# A nanobody against a Desulfosarcina ABM domain

A phenylalanine near the end of a strand offers a broad, greasy ring at this site, which also takes in a helix and a short loop. The target is an ABM domain-containing protein from Desulfosarcina, and the binder is a nanobody. All structures and binding effects here are predicted by computation, not measured.

Target sequence: MITILFSVRVVDGKVEAFHEFAEQATPLSRADDGCLGYVFHQQKDDPRNFVLREQWRDKEALAEHIKHLIAVFGPPKPGEQLPASMTALCESFDLKFYNVIGD

Starting nanobody: EVQLVESGGGLVQPGGSLRLSCAASGGDFDYLSMGWFRQAPGKEREFVAAINLFVDLPAYADSVKGRFTISADNSKNTAYLQMNSLKPEDTAVYYCAKSTSNGSRDWGQGTLVTVSS

Here is the predicted structure of the unmutated complex.
């Protein structure tokens, strides 16, 4: 099982656009084979901060999900991994892999 | 800290082949990709190819698709660029790059590839 926390600080003035991206991305990601969880969160005290928690069965499922995101949201910039349409909304981001504590 | 060690550059005739290697050292678990950029004299550095190390997902610049193949051996933290059907336009210094989780990059020292008659 692969657990990812994807943290984003959205460009000022782009919060609504990122919220719309998150609403669109959620159902299509949850429908991808091997998705075990996919939930965006917006920070209550600072609405420009978001965290996505996603979980995938294996690396093959995650690879197909990345291809699906690119097919729907467009290609990344050269040498980057995430759709350019999404990263353009981000002032900064961080994507890290986690181990689960507990069963 | 990540160190990148490149090898495999050299002089080759048009139509020839070369294989570049880039070995990463250091225990950086939060990185996502390795790849190559190139810089010809008087030009800006441009993307060539990258591979997502976690899911083995390659990407290529349009100018090299079908001629270059990127691969990785995760057990050795090494990426390989097989360059076939080389053209004079491919002449450049090739820089290995490794992306971190926040989109910043670590760079190798560069290796010169010269394609000339």
């Amino acid at each position: 099982m692969i657990t990812i926390l994807f943290s984003v600080r959205v460009v000022d003035g782009k919060v609504e656009a990122f919220h719309e991206f998150a609403e669109q991305a959620t159902p299509l990601s949850r429908a991808d084979d091997g998705c075990l969880g996919y939930v965006f969160h917006q920070q209550k005290d600072d609405p420009r901060n978001f965290v996505l928690r996603e979980q995938w069965r294996d690396k093959e499922a995650l690879a197909e999900h990345i291809k699906h995101l690119i097919a729907v949201f467009g290609p990344p910039k050269p040498g980057e991994q995430l759709p350019a349409s999404m990263t353009a909304l981000c002032e900064s981001f961080d994507l890290k892999f986690y181990n689960v504590i507990g069963d | 800290e990540v160190q990148l060690v490149e090898s495999g550059g050299g002089l080759v005739q048009p139509g020839g082949s070369l294989r570049l290697s880039c070995a990463a050292s250091g225990g950086d678990f939060d990185y996502l990709s390795m790849g190559w950029f190139r810089q010809a004299p008087g030009k800006e550095r441009e993307f060539v190819a990258a591979i997502n190390l976690f899911v083995d997902l390659p990407a290529y610049a349009d100018s090299v698709k079908g001629r270059f193949t990127i691969s990785a051996d995760n057990s050795k933290n090494t990426a390989y660029l097989q360059m076939n059907s080389l053209k004079p336009e491919d002449t450049a210094v090739y820089y290995c790059a490794k992306s971190t989780s926040n989109g910043s990059r670590d760079w190798g020292q560069g290796t010169l590839v010269t394609v000339s008659s």

Numbering runs sequentially along each chain, without an antibody numbering scheme. Initially, the binder's CDR2 loop lies on the target's Phe97 and along its helix, from Lys59 to Lys67. CDR1 and CDR3 meet the target strand at Asp94 to Lys96, while framework Phe47, Ser33 and Asn52 meet the target loop at Pro78 to Gln81. Each trial mutates the best binder so far, called the working design, and is compared with it.

## The strand and the helix

Is D30N predicted to disrupt the binder's association with the target? No, it is predicted to promote it. In CDR1, Asp30 forms a salt bridge with the target's Lys96, whereas neutral Asn30 has no lasting contact. The contacts do not explain the gain, but this charge pair appears dispensable. D30N enters the working design.

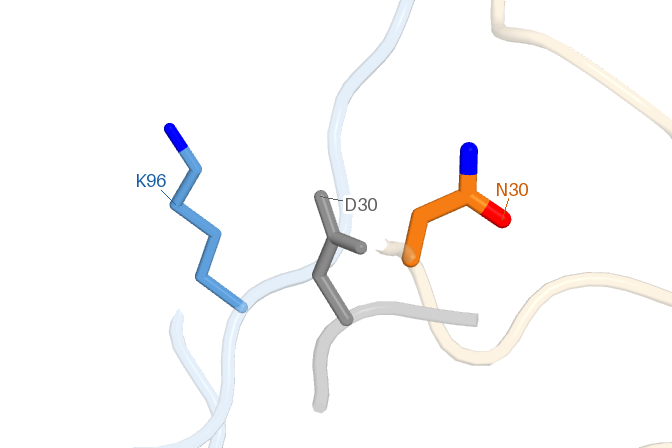
D30N near the target's Lys96, with the old side chain gray, the new one orange and target residues blue. The close-ups each come from a single predicted structure, whose polar contacts are dashed; the description keeps to bonds found in a majority of the models.

What is the verdict on Y31H with V55L: a help, a hindrance or neither for predicted binding? A hindrance. His31 rests on the target's Phe97 as Tyr31 does. In CDR2, Leu55 keeps the target's Leu62 but trades Ala63 for Lys59. The binder's Phe54 gains a backbone hydrogen bond to Lys59 but leaves Leu62, and its Leu57 leaves Ile66 and Lys67. The longer leucine may unseat CDR2 from the helix, though neither mutation is tested alone.

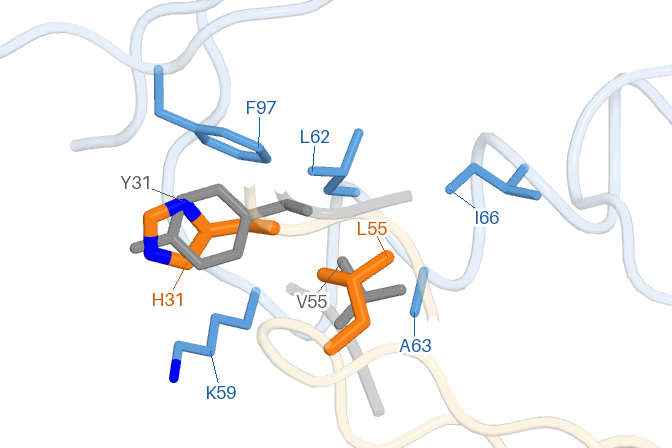
V55L and Y31H with the target's Lys59, Leu62, Ala63, Ile66 and Phe97.

Do Y31N, S33R, A50G and S101F make the binder stick better in the model? No, predicted binding is far worse, and no reliable complex emerges. In the working design, Tyr31 lies on the target's Phe97, Ser33 hydrogen-bonds to Gln81, Ala50 sits against Gly79 and Ser101 grazes Phe93. Swapping two small serines for bulky residues could crowd the interface, but the four effects cannot be separated.

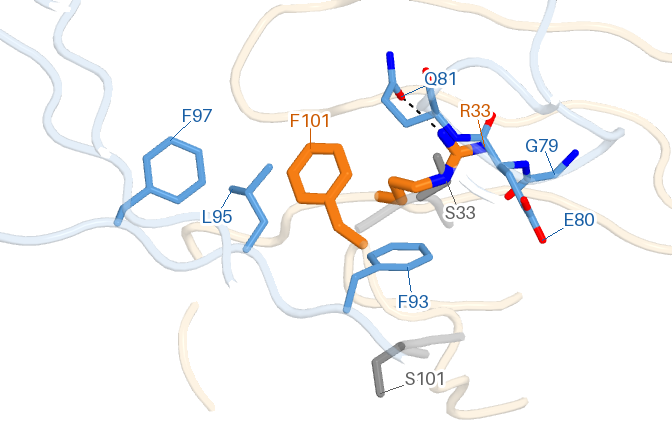
S33R and S101F with the target's Gly79 to Gln81, Phe93, Leu95 and Phe97.

## CDR3 and its neighbours at the strand and loop

How do S101I and G103V alter predicted recognition of the target? Recognition worsens sharply, leaving no dependable binding position. Both original CDR3 residues brush the target's Phe93, and Gly103 also brushes Glu80. Isoleucine and valine might seem good partners for an aromatic ring, but they branch close to the backbone and may restrict the shape CDR3 can take.

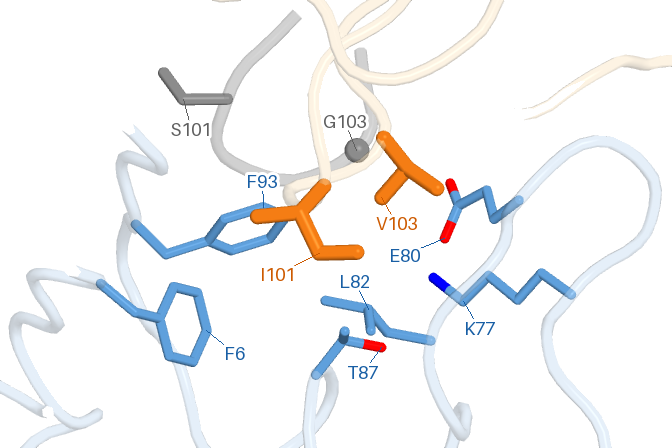
S101I and G103V, laid onto the earlier design's pose, near the target's Glu80, Thr87 and Phe93.

Are I51T and G103S likely to make the binder stickier? No, the model has it less sticky. Thr51 in CDR2 picks up a faint contact with the target's Gln81, while Ser103 loses glycine's light touch on Glu80 and Phe93. The binder's Leu32 gains the target's Leu95, but Tyr31 comes off Phe97 and Phe54 off Leu62. Losing that aromatic packing plausibly outweighs the gains.

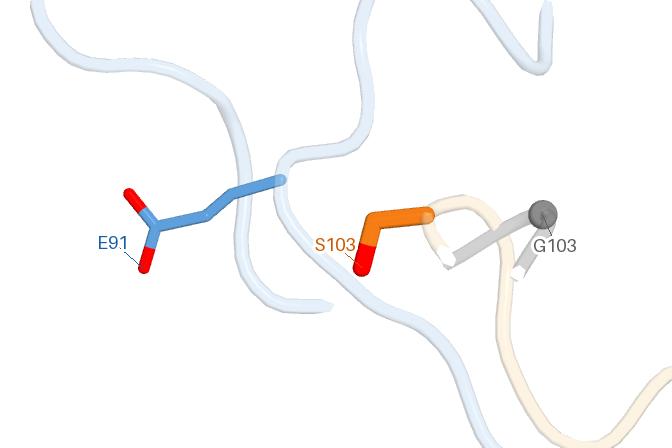
G103S near the target's Glu91, with the old binder laid onto the new pose.

Are F29S, M34R, F54I and R105M expected to disrupt association? Yes, severely, and the model cannot place the binder with confidence. The mutations remove the Phe54 ring, which spans the target's Ile2, Lys59, Leu62 and Phe97, and Arg105, which hydrogen-bonds to the backbone of the target's Pro78. The binder's Phe29 and Met34 have no stable target contacts. That methionine normally points into a nanobody's core, however, where a charged arginine could upset the fold.

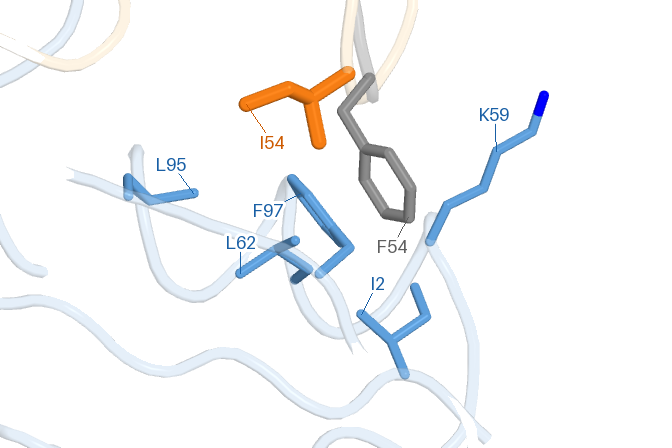
F54I among the target's Ile2, Lys59, Leu62, Leu95 and Phe97.

Do S33P, I51F, S101G and G103Y help or hinder predicted binding? They hinder it, despite several new contacts. Pro33 replaces serine's hydrogen bond to the target's Gln81 with packing along Gly79 to Gln81. Phe51 just reaches Gln81, and Gly101 skims Phe93 as serine does. Tyr103 leans on the target's Lys77 and hydrogen-bonds to Thr87, while the binder's Phe54 loses Lys59. The contacts offer no clear cause, and adding more of them does not guarantee a better design.

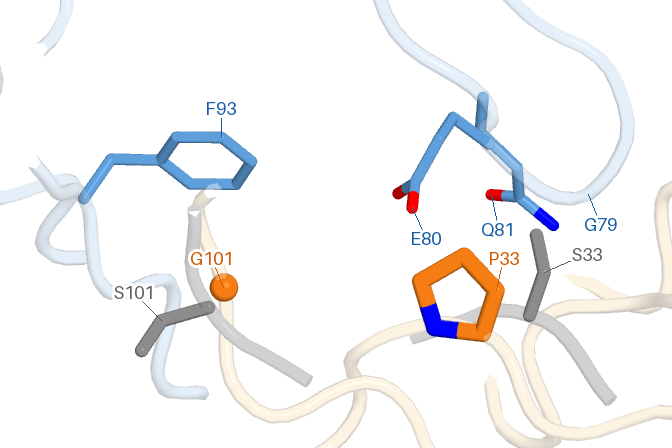
S33P and S101G with the target's Gly79, Glu80, Gln81 and Phe93.

Do F54V and S101G make the binder stick better? Yes, they improve predicted binding. Val54 keeps only Phe97 among phenylalanine's target partners, and the binder's Tyr31 leaves that ring. Gly101, however, makes a backbone-to-backbone hydrogen bond with the target's Leu95, a link present in the starting design but absent after D30N. The binder's Arg105 shifts its hydrogen bond from the backbone of Pro78 to that of Gly79. Glycine's flexibility may help CDR3 meet the strand, although S101G is not enough to lift the previous trial. Both mutations are carried forward.

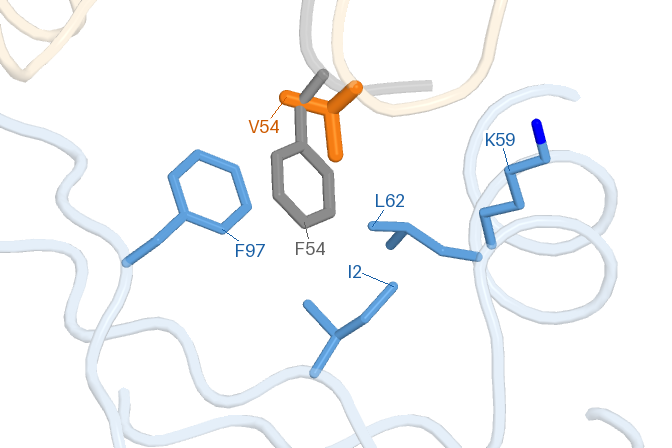
F54V with the target's Ile2, Lys59, Leu62 and Phe97.

How do D56K, L57I, G101Y and G103F change recognition in the model? It becomes far worse, with no trustworthy complex. The binder's Asp56 forms a salt bridge with the target's Lys59, so lysine here would put like charges together. Leu57 only grazes the target's Ile66 and Lys67. In CDR3, large rings replace both the glycine bonded to Leu95 and the one brushing Phe93. Repulsion and a distorted loop are both plausible causes.

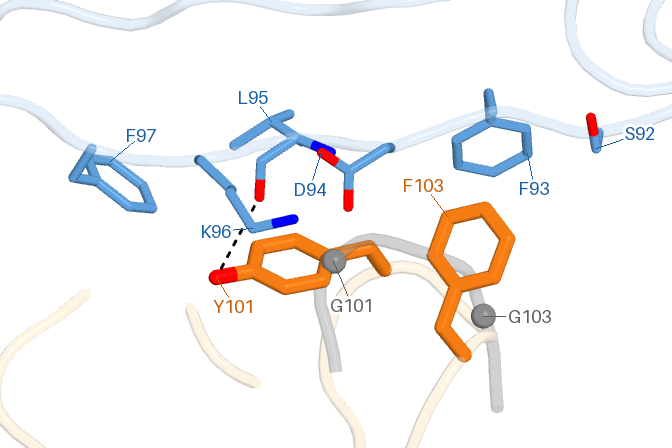
G101Y and G103F beside the target strand from Ser92 to Phe97.

## CDR2 along the helix

Is V55T likely to make the binder stickier? No, it is predicted to be less sticky. Val55 nestles among the target's Lys59, Leu62, Ala63 and Ile66, while Thr55 keeps only Leu62 and Ala63. Threonine has nearly valine's shape but swaps a methyl group for a hydroxyl, which probably suits this largely nonpolar patch less well in the present design.

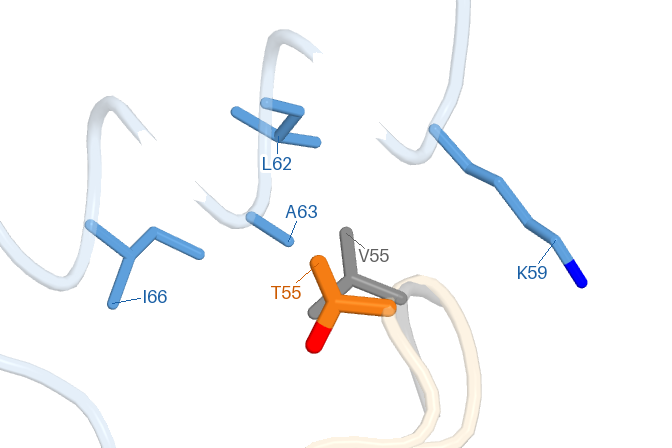
V55T against the target's Lys59, Leu62, Ala63 and Ile66.

Are N30M, A50Q, D56W and R105N predicted to disrupt association? Yes, badly enough that no convincing arrangement is found. In the working design, Asn30 now rests on the target's Lys96, Ala50 lightly touches Gln81, Asp56 pairs with Lys59 and Arg105 bonds to the Gly79 backbone. Tryptophan cannot make the salt bridge, and asparagine lacks arginine's reach, so polar links to both helix and loop may go at once.

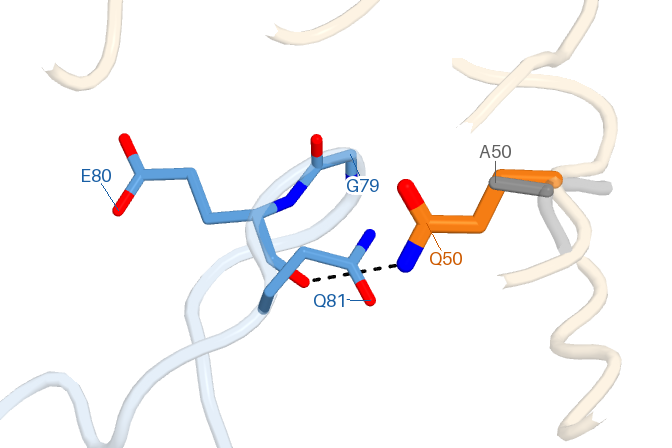
A50Q beside the target's Gly79, Glu80 and Gln81.

What is the model's verdict on V54Y, V55T, P58T and T100R? They are a hindrance. Tyr54 extends beyond the target's Phe97 to Ile2, Lys59 and Leu62, and the binder's Ser33 gains a hydrogen bond to Gln81. Thr55 again gives up Lys59 and Ile66. Binder positions 58 and 100 make no regular target contact before or after. The thinner packing at position 55 could contribute, as could losing a proline that stiffens CDR2.

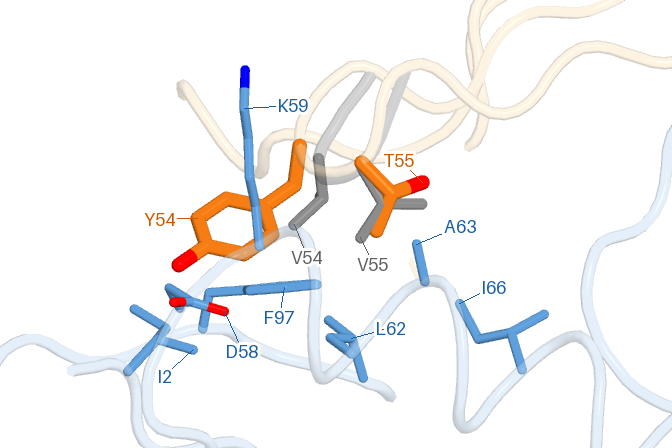
V55T and V54Y with the target's Ile2, Lys59, Leu62, Ala63, Ile66 and Phe97.

Do F29S, V54Y, V55T and T100R make the binder stick better? Yes, predicted binding improves. Tyr54 lies on the target's Phe97 alone, as valine does, and Thr55 again holds just Leu62 and Ala63. Neither Ser29 nor Arg100 engages the target, nor do the residues they replace, but the binder's Asn102 gains a backbone hydrogen bond to the target's Asp94.

This variant differs from the previous one only in having Ser29 and keeping Pro58. Those positions lack steady target contacts, so they presumably act through loop shape. All four mutations join the working design, including V55T, which is unfavorable by itself.

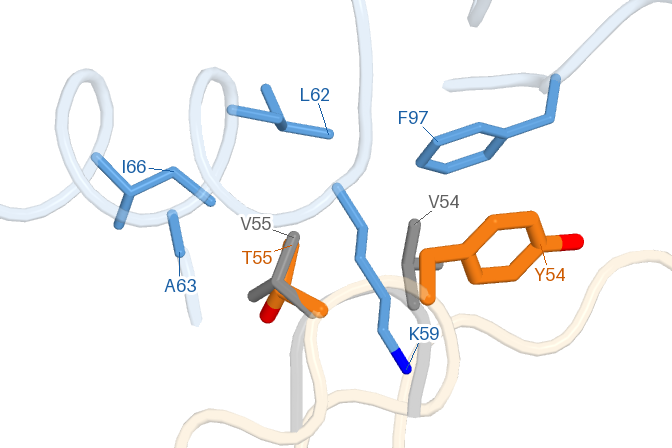
V55T and V54Y with the target's Lys59, Leu62, Ala63, Ile66 and Phe97.

## Contacts spanning strand, loop and helix

How do L32I, Y54V, S104T and R105P alter predicted recognition? It deteriorates greatly. Ile32 keeps leucine's contacts with the target's Gln81 and Phe97, Val54 stays on Phe97, and position 104 remains uninvolved. Pro105 loses arginine's hydrogen bond to the Gly79 backbone. The binder's Gly101 also lets go of Leu95, and Asn102 of Asp94. A new bond from its Asn30 to the Phe97 backbone does not compensate. Rigid proline may be pulling CDR3 out of alignment with the strand.

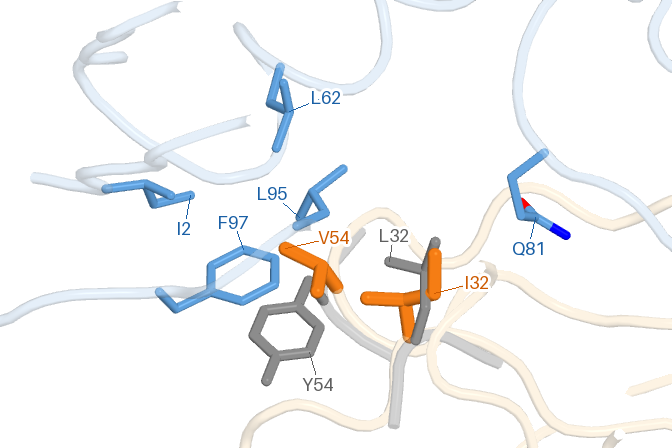
L32I and Y54V with the target's Ile2, Leu62, Gln81, Leu95 and Phe97.

Is G103I likely to make the binder stickier? No, it is predicted to be far less sticky, with no credible bound position. Gly103 only brushes the target's Phe93, yet this single mutation is enough. Since the earlier variants with small serine or large tyrosine here also fall behind, CDR3 may depend on a backbone turn that glycine makes most easily.

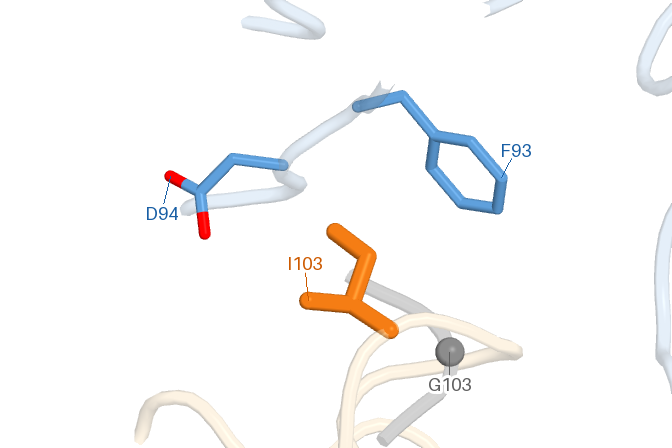
G103I near the target's Phe93 and Asp94.

Are N30R, S33P, G101L and G103A expected to disrupt association? Yes, strongly, and the binder finds no well-defined placement. In the working design, Asn30 hydrogen-bonds to the target's Asp94 and rests on Lys96, Ser33 touches Gln81, Gly101 bonds to Leu95 and Gly103 skims Phe93. Arginine would bring positive charge close to Lys96, and replacing both glycines could stiffen CDR3, though no single cause is isolated.

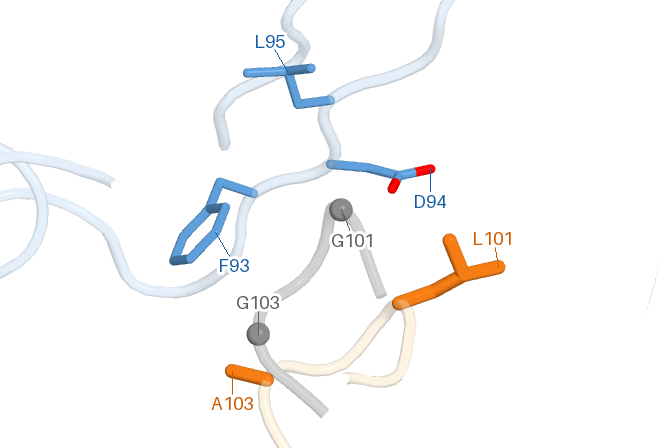
G101L and G103A, laid onto the earlier design's pose, beside the target's Phe93, Asp94 and Leu95.

Are Y54F and R105P a help, a hindrance or neither in the model? A major hindrance. Phe54 preserves the packing on the target's Phe97, but Pro105 loses the bond to Gly79. The binder's Ser33 gains a hydrogen bond to the Gly79 backbone, and Ala50 and Asn52 settle against the same target loop. Once again, Gly101 and Asn102 release the target's Leu95 and Asp94. This repeated loss points toward proline, although both variants containing it also replace Tyr54.

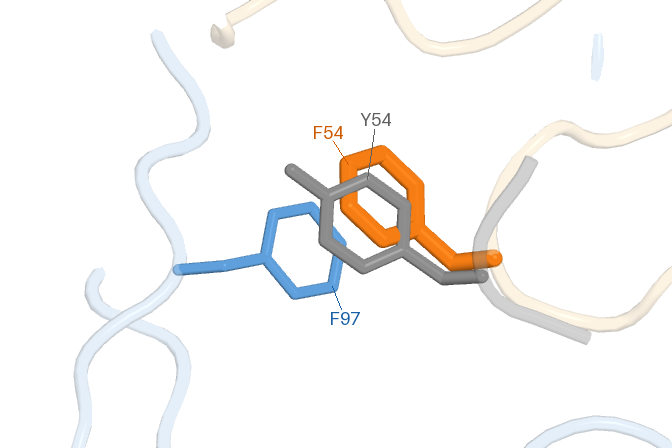
Y54F against the target's Phe97.

Do T55D and G103S make the binder stick better? No, predicted binding is much worse. Asp55 retains the target's Ala63 but loses Leu62, as might be expected of a charged group on a greasy surface. Ser103 adds only a glancing contact with the target's Glu80 to the one with Phe93, at the cost of glycine's flexibility. Either mutation could contribute.

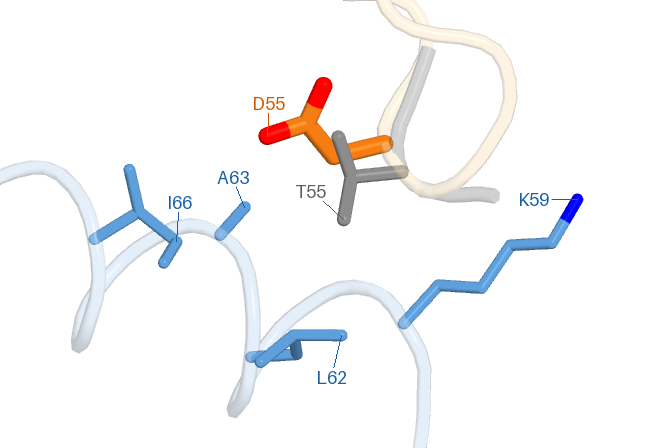
T55D with the target's Lys59, Leu62, Ala63 and Ile66.

How do L57I and G103K affect predicted recognition? It worsens considerably. Ile57 keeps the target's Ala63 but exchanges Ile66 for Lys67, and the binder's Thr55 slips off Leu62. Lys103 only grazes the target's Cys90 and Phe93, while neighbouring Asn102 loses its backbone hydrogen bond to Asp94. The hold on both helix and strand appears to loosen.

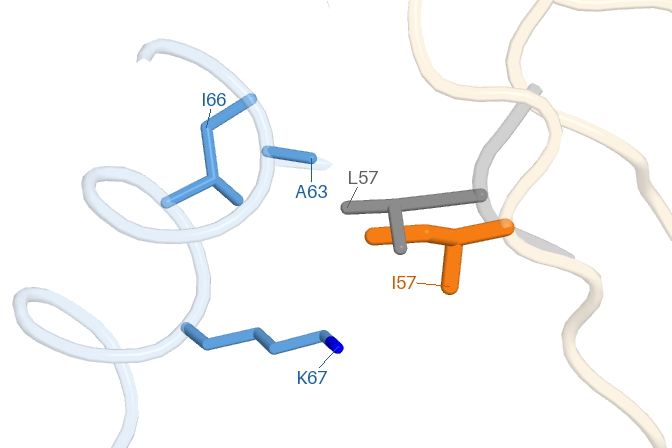
L57I against the target's Ala63, Ile66 and Lys67.

## The whole interface

The best design overall is the one reached in the thirteenth trial. It differs from the start by F29S, D30N, F54Y, V55T, T100R and S101G. It is predicted to bind far better than the starting nanobody, and its interface is modelled with confidence.

Final nanobody: EVQLVESGGGLVQPGGSLRLSCAASGGDSNYLSMGWFRQAPGKEREFVAAINLYTDLPAYADSVKGRFTISADNSKNTAYLQMNSLKPEDTAVYYCAKSRGNGSRDWGQGTLVTVSS

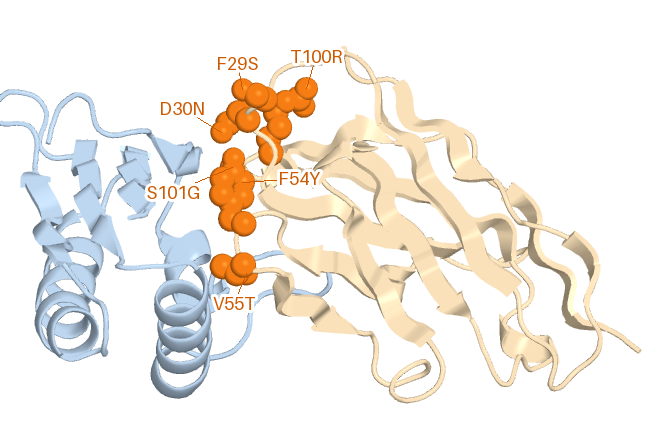
The whole final complex, with the target pale blue, the binder pale orange and side chains that differ from the start shown as orange spheres.

At the target strand, the predictions favor a flexible CDR3 that makes backbone hydrogen bonds, from Gly101 to Leu95 and from Asn102 to Asp94. They favor glycine at binder position 103, since every variant replacing it does worse. Neutral Asn30 is preferred to aspartate beside the target's Asp94 and Lys96. The target's Phe97 takes nonpolar packing from Leu32 and from position 54, where both valine and tyrosine appear in improved designs.

At the target helix, the predictions favor a compact, uncharged residue at binder position 55 against Leu62 and Ala63, leucine at 57 against Ala63 and Ile66, and acidic Asp56 opposite Lys59. At the target loop, they favor keeping Phe47 on Pro78 and Gly79, small Ser33 and polar Asn52 at Gln81, and the long reach of Arg105 to the Gly79 backbone.

The predictions argue against bulky residues at binder positions 101 and 103, proline at 105, aspartate at 55 and giving up Asp56, though most of this evidence comes from combined mutations. Above all, they favor preserving CDR3's fit to the strand over collecting extra contacts elsewhere.